Researcher: The target is large ribosomal subunit protein eL22 from Hemiselmis andersenii: MPPVKKGAPVKGKAGQKGKKSTLKFYLDCTTAETDSILDVSNFEKYLKENIKVMGKAGNLGDAVVVGKEKSKITVTSEMAFSKRYLKYLAKKYLKKHQMRDFLRVVSTNKSTYELKYYHIEQNDADEDSE

The starting antibody Fv, numbered sequentially along each chain, is: VH: QVQLQHSGGGLEQPGGSLRISCAASGFTFSDYSMSWVRQAPGKGLQWVSTISSSGGNTHYADSVRGRFTVSRDTSKNMVYLQMNSLRVEDTALYYCVKDHFLLFFWGQGTLVTVSS VL: DIQMTQSPATLSVSPGETVTLSCRASQSVKILVAWYRHKAGQAPMILVSGASKRRSGAPARFSGSGYGTEFTLTITSLQSEDFAVYYCLQELKGRTTFGQGTKVEVK

Here is the predicted structure of the unmutated complex.
């Protein structure tokens, strides 16, 4: 049984509006889209339908905006929204589409995740040990 | 349970045309790419064509490009391969394949024979 | 088209041996490779995807490796059902190419 990742990240849901800052996060799908392993428009739609606002999925209103800049999915939030919640949803999407054999979700800076292929000797440990 | 029912195979002369088809059931057809793969007698597997889940993207092996056309009808859960300008080397067992990126589910195939 | 070249074409071995099958791509396909075992009269069975990820249902004696243009499948302790034809294939940018196959036969 693999060890449970402790350090207790907040469960990643869009929170209620209580912060005044605009948050913007990126999910960079360039490699996977270029190689035709992933449909970025389908992924964008998945996020629009699965991000919860006030505990409800499927109705983002103006609080959370999901968009696309070339091959990057953008999530802009006027509410509390954790970067880790985006990672959770991205991993869930990859699992649904059986893409975990090929792709992992890697943080490349404070606002960005990138979908990267596994390389020789790499596995999900870096992704899960954070 | 995924099922892929083939039809339309048979005998044709070189230069002729034939349309083969595949009825899909047991999965959400519109979520998956579909492919045609063939195996000539005594030969290995050869990919022929793929059509994306939306139908908007099609791909063909160089040996059939310009002669074969893949299409799908989501309302009927059908995949089609229109084969024009047939050649003797197109003789093969043709498989319809549910294509989940390298994860293939295969039907039983339909035989296409091209001979004079 | 990306060509996938398998070697050897035929491998004659005894049960219980360990063998390694090779597959070379004419250009980089990264990890976008799978290995299939095809026994006569049966549908091909996936063994490995993503170059190295053994699929559910594939026996533990199968392992894969590779990146880019060079890929291998290793079968430890061959069983009677392993005498079959093995294919590597790639699916980069929506275009699938099979290797020509390696026939593993009893010596």
């Amino acid at each position: 049984m693999p060890p449970v990742k402790k350090g207790a990240p907040v469960k990643g849901k869009a929170g209620q509006k209580g912060k005044k800052s605009t948050l913007k996060f990126y999910l960079d799908c360039t490699t996977a889209e270029t190689d035709s392993i992933l449909d970025v428009s389908n992924f964008e739609k998945y996020l629009k339908e699965n991000i919860k606002v006030m505990g409800k999925a499927g109705n983002l209103g103006d609080a959370v905006v999901v968009g696309k800049e070339k091959s990057k999915i953008t999530v802009t939030s006027e509410m509390a929204f954790s970067k880790r919640y985006l990672k959770y949803l991205a991993k869930k999407y990859l699992k649904k589409h059986q893409m975990r054999d090929f792709l992992r979700v890697v943080s490349t800076n404070k606002s960005t995740y990138e979908l990267k292929y596994y390389h020789i000797e790499q596995n999900d440990a870096d992704e899960d040990s954070e | 349970q995924v099922q892929l029912q083939h039809s339309g195979g048979g005998l044709e002369q070189p230069g002729g045309s034939l349309r083969i088809s595949c009825a899909a059931s047991g999965f959400t057809f519109s979520d998956y790419s579909m492919s045609w793969v063939r195996q000539a007698p005594g030969k290995g597997l050869q990919w022929v064509s793929t059509i994306s889940s939306s139908g908007g993207n099609t791909h063909y092996a160089d040996s059939v490009r310009g002669r074969f056309t893949v299409s799908r009808d989501t309302s009927k859960n059908m995949v089609y391969l229109q084969m024009n300008s047939l050649r003797v080397e197109d003789t093969a067992l043709y498989y319809c394949v549910k294509d989940h990126f390298l994860l293939f589910f295969w039907g039983q195939g339909t035989l296409v024979t091209v001979s004079s | 088209d990306i060509q996938m070249t398998q070697s050897p074409a035929t491998l004659s071995v005894s049960p219980g041996e360990t063998v390694t099958l090779s597959c070379r791509a004419s250009q980089s396909v990264k990890i976008l490779v799978a290995w299939y075992r095809h026994k006569a009269g049966q549908a091909p069975m996936i063994l490995v995807s993503g170059a190295s990820k053994r699929r559910s249902g594939a026996p533990a004696r199968f392992s894969g490796s590779g990146y880019g243009t060079e890929f291998t499948l290793t079968i430890t302790s061959l069983q009677s059902e392993d005498f079959a034809v093995y294919y590597c294939l790639q699916e980069l940018k929506g275009r699938t190419t099979f290797g020509q196959g390696t026939k593993v036969e009893v010596k």

Where does it sit?

Modeller: Heavy-chain CDR-H3 and light-chain CDR-L1 cover a largely hydrophobic target patch of Ile37, Phe102 and Tyr117. Around it, the target's Asp35, His97, Gln98 and Asp101 offer polar contacts. All structures and outcomes here are model predictions, untested by experiment.

Researcher: What does heavy-chain H100N do in CDR-H3?

Modeller: The modelled interface improves, making this the incumbent. Asparagine keeps histidine's hydrogen bond to the target's His97 backbone but gives up packing on His97 and Gln98. Heavy-chain Asp31 gains a hydrogen bond to target Asn42, and light-chain Ser49 meets target Phe102, so the benefit may be indirect.

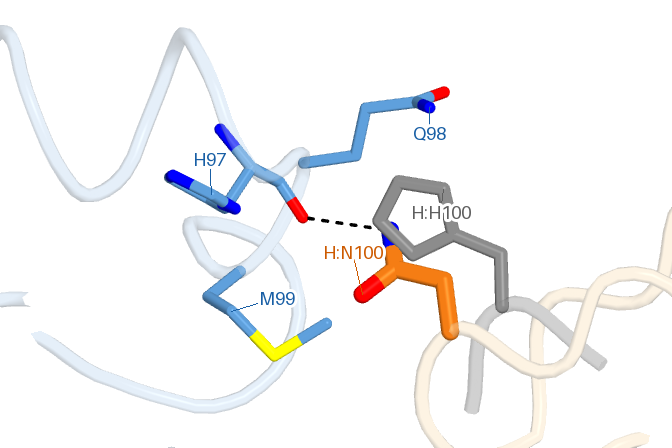
Heavy-chain H100N, with the old side chain gray, the new one orange, and target His97, Gln98 and Met99 blue. Dashes in these pictures mark polar contacts in a single prediction; the discussion ignores those that don't recur across predictions.

Researcher: And heavy-chain N100T with light-chain L92Y+R95P+T96I?

Modeller: Predicted binding is far weaker, and no reliable pose emerges. Heavy-chain Asn100 bonds to target His97 in the incumbent, and light-chain Leu92 rests on target Asp35. Proline might distort CDR-L3, but no single replacement can be blamed.

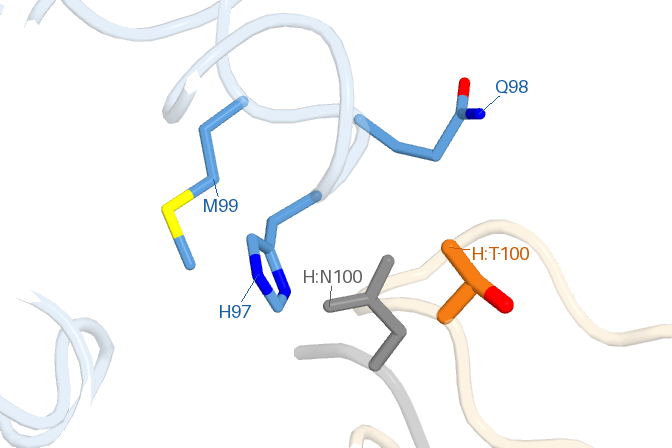
Heavy-chain N100T beside target His97, Gln98 and Met99.

Researcher: What about heavy-chain S54D in CDR-H2?

Modeller: Predicted affinity is essentially unchanged. Neither serine nor aspartate touches the target consistently, so the incumbent stays.

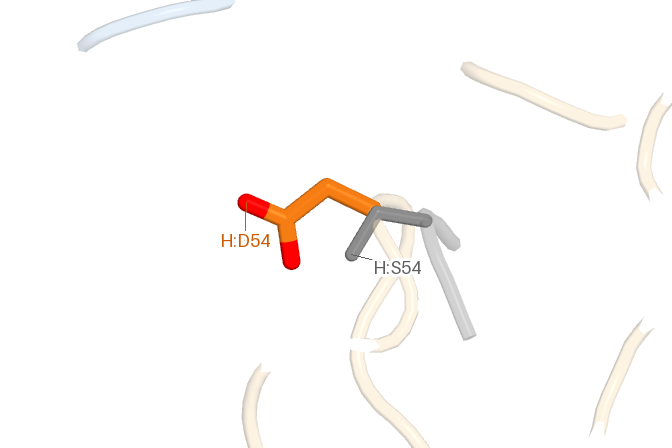
Heavy-chain S54D, with no target residue near enough to draw.

Researcher: How does light-chain L32F fare in CDR-L1?

Modeller: The modelled interaction gets weaker. The ring keeps leucine's contact with target Tyr117 but trades Phe102 for Ile37. Despite new heavy-chain contacts, light-chain Lys30 and Ile31 lose target Tyr117, and light-chain Tyr67 loses target His119. The ring may crowd these neighbours.

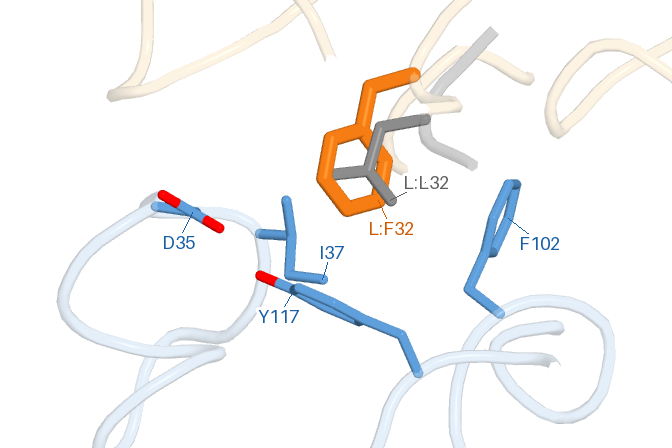
Light-chain L32F among target Asp35, Ile37, Phe102 and Tyr117.

Researcher: And heavy-chain L103W?

Modeller: The modelled interface deteriorates. Leucine at this CDR-H3 position reaches target Gln98 and Phe102, whereas tryptophan touches only Gln98, perhaps fitting the space less well.

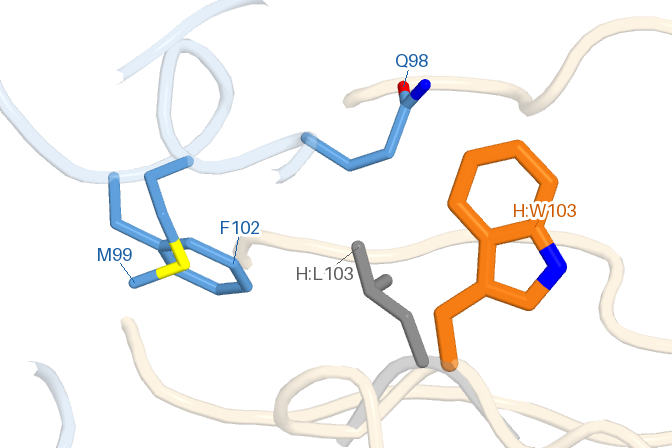
Heavy-chain L103W near target Gln98, Met99 and Phe102.

Researcher: What happens with heavy-chain N100Q plus light-chain K30R+I31N+L32F?

Modeller: Predicted binding is stronger, and this candidate becomes the incumbent. The longer heavy-chain Gln100 keeps the backbone hydrogen bond and restores packing on target His97 and Gln98. Light-chain Arg30 lies against target Tyr117 without lysine's salt bridge to Asp35. Light-chain Asn31 gives up isoleucine's aromatic contacts, only grazing target Phe102, while light-chain Phe32 holds both Phe102 and Tyr117.

Heavy-chain Ser30 and Asp31 gain polar links to target Asn42, Lys45 and Lys96, though light-chain Ser49 loses its contacts. A smaller neighbour may give the new ring room, but the credit belongs to the combination.

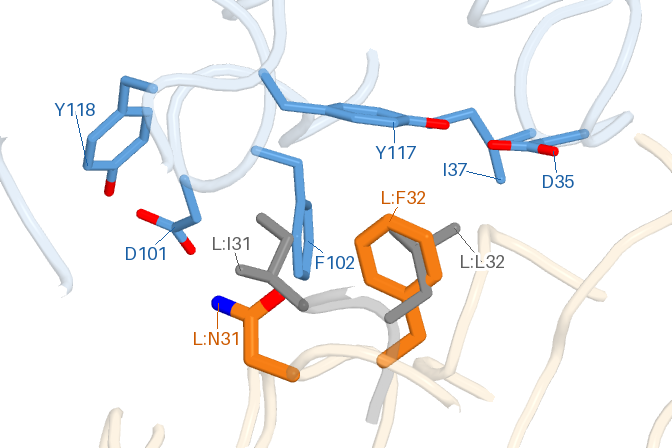
Light-chain I31N+L32F among target Asp35, Ile37, Asp101, Phe102, Tyr117 and Tyr118.

Researcher: What about heavy-chain F101P in CDR-H3?

Modeller: Predicted affinity is lower. Phenylalanine spans target Ile37, Met99 and Phe102, while proline reaches only Ile37. Heavy-chain Gln100 also loses packing on target His97, and light-chain Phe32 on target Tyr117. Proline is probably too short or too constraining.

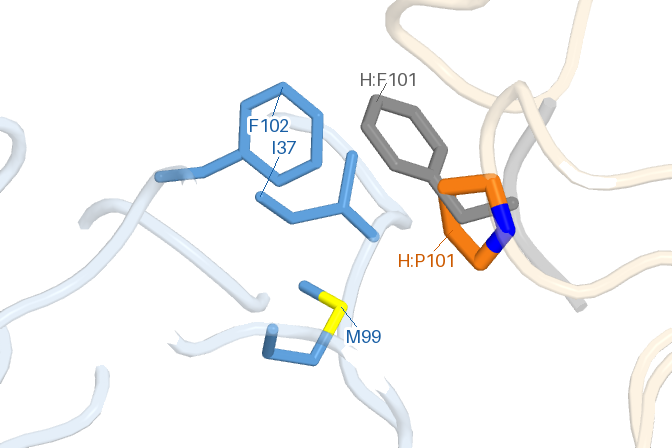
Heavy-chain F101P facing target Ile37, Met99 and Phe102.

Researcher: And heavy-chain Q100N+F101I with light-chain R30G+K93L?

Modeller: The modelled interaction gets much weaker. In the heavy chain, Asn100 sheds packing on target His97 and Gln98, and Ile101 misses target Phe102. In the light chain, Gly30 loses target Tyr117, while Leu93 keeps the backbone hydrogen bond to target Asp35 but cannot form lysine's salt bridge. These losses may add up.

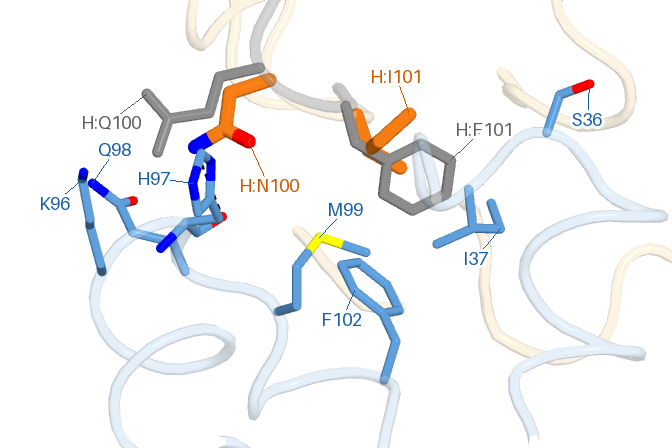
Heavy-chain Q100N+F101I beside target Ser36, Ile37, Lys96, His97, Gln98, Met99 and Phe102.

Researcher: How does heavy-chain F101L compare?

Modeller: Predicted binding is about the same, leaving the incumbent in place. Leucine loses target Met99 but still bridges Ile37 and Phe102, and light-chain Phe32 and Leu92 close in on Ile37. That hydrophobic reach seems to matter more than an aromatic ring.

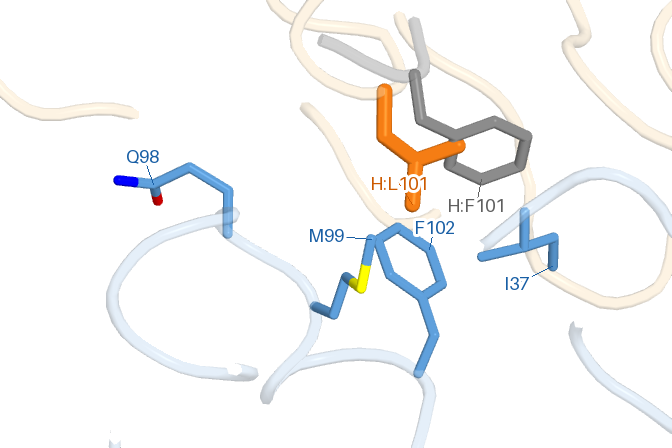
Heavy-chain F101L near target Ile37, Gln98, Met99 and Phe102.

Researcher: What does heavy-chain S53L do in CDR-H2?

Modeller: The modelled interface holds level, so the replacement is not kept. Serine's hydrogen bonds to target Asp39 give way to packing on Asp39 and Asn42, and heavy-chain Ser30 and Ser54 lose hydrogen bonds too. The packing may offset those losses.

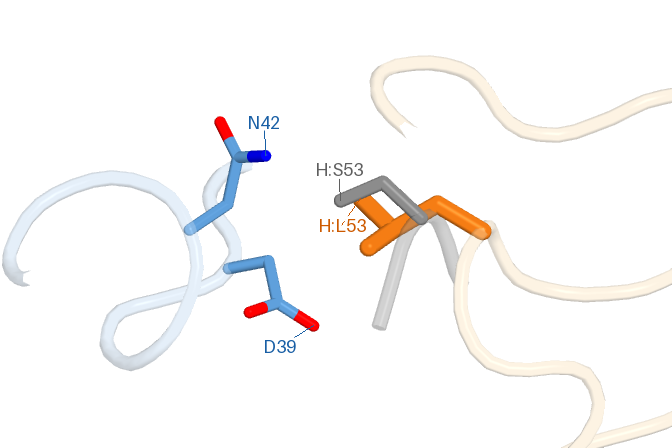
Heavy-chain S53L beside target Asp39 and Asn42.

Researcher: And heavy-chain S54D on the present incumbent?

Modeller: Predicted affinity is higher, and this becomes the incumbent. Ser54 hydrogen-bonds to target Asp39 in this background, whereas aspartate merely brushes target Ser41, so its own contacts don't explain the gain. Heavy-chain Asp31 adds a salt bridge to target Lys45, and light-chain Phe32 reaches target Ile37, suggesting a favourable shift in pose.

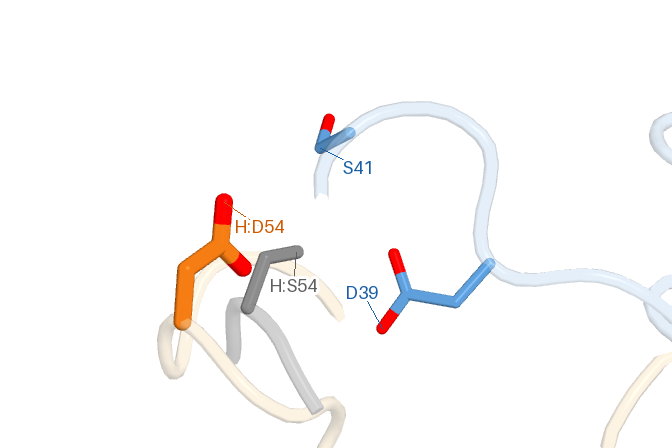
Heavy-chain S54D near target Asp39 and Ser41.

Researcher: What about light-chain E91K in CDR-L3?

Modeller: The modelled interaction is much the same, and the incumbent stands. Glutamate has no steady target contact and lysine only skims target Ile37, so the charge reversal probably has little to act on.

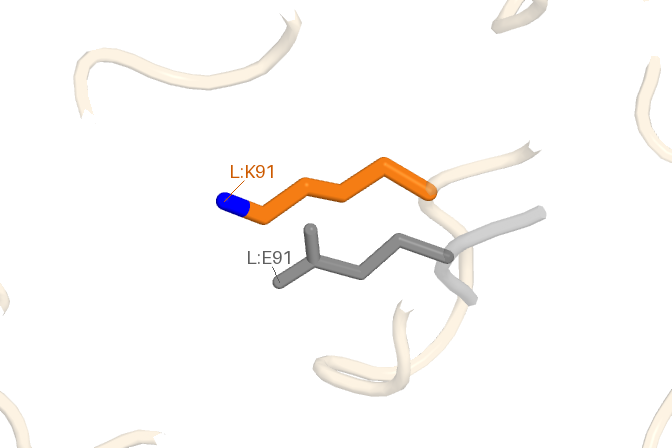
Light-chain E91K, with no target residue within drawing range.

Researcher: And heavy-chain S33A+F101K with light-chain R30K+G94A?

Modeller: The modelled interface deteriorates sharply. Heavy-chain Lys101 keeps target Met99 and Phe102 but loses Ile37, and brings charge into a hydrophobic patch, a plausible but unisolated cause. Light-chain Lys30 still meets target Tyr117, and both alanines have little or no contact. Heavy-chain Ser30 and Asp31 lose target Lys45, while heavy-chain Asp54 nears the like-charged target Asp39.

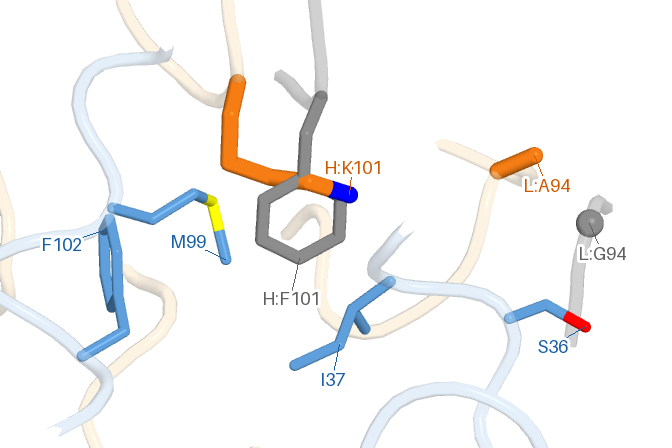
Heavy-chain F101K and light-chain G94A near target Ser36, Ile37, Met99 and Phe102.

Researcher: What about heavy-chain L102T+L103Y with light-chain G50D+L92M?

Modeller: Predicted binding is far weaker. Heavy-chain Thr102 loses target Phe102, and heavy-chain Phe101 slips off target Met99 and Phe102. Light-chain Asp50 packs on Phe102 but sits close to target Asp101. Heavy-chain Tyr103 and light-chain Met92 keep their predecessors' contacts. Lost packing and charge repulsion may both contribute.

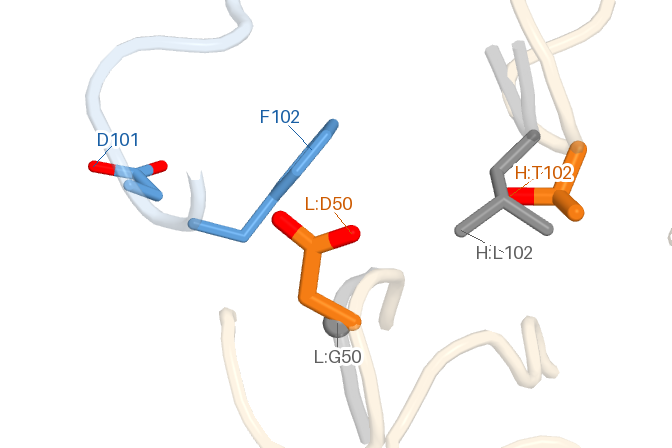
Light-chain G50D and heavy-chain L102T beside target Asp101 and Phe102.

Researcher: Which design is best overall?

Modeller: The one carrying heavy-chain H100Q+S54D and light-chain K30R+I31N+L32F, with far stronger predicted binding than the start: VH: QVQLQHSGGGLEQPGGSLRISCAASGFTFSDYSMSWVRQAPGKGLQWVSTISSDGGNTHYADSVRGRFTVSRDTSKNMVYLQMNSLRVEDTALYYCVKDQFLLFFWGQGTLVTVSS VL: DIQMTQSPATLSVSPGETVTLSCRASQSVRNFVAWYRHKAGQAPMILVSGASKRRSGAPARFSGSGYGTEFTLTITSLQSEDFAVYYCLQELKGRTTFGQGTKVEVK

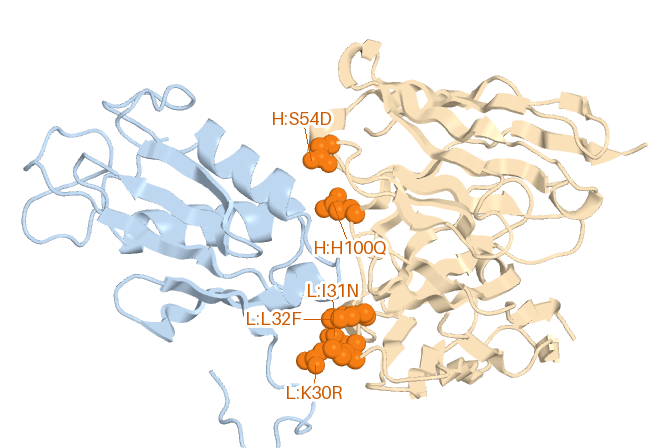
The final complex, target pale blue and binder pale orange, with side chains that differ from the start as orange spheres.

Researcher: So what does this target want?

Modeller: The predictions favor hydrophobic cover over its Ile37, Phe102 and Tyr117. That means phenylalanine or leucine at heavy-chain 101, leucines at heavy-chain 102 and 103, and light-chain Phe32 in company with Arg30 and Asn31. Heavy-chain 100 suits a polar side chain that bonds to the target's His97 backbone.

Around that core, they favor complementary charge: heavy-chain Asp31 against target Lys45 and Lys96, and light-chain Lys53 and Arg55 against target Asp101. Light-chain Lys93 holds target Asp35 through its backbone, and heavy-chain Asp54 helps only in the later background.

They disfavor heavy-chain Pro101 or Trp103, and light-chain Phe32 introduced alone. Charge in the hydrophobic patch and an acid beside target Asp101 also look risky, though that evidence comes only from combined replacements.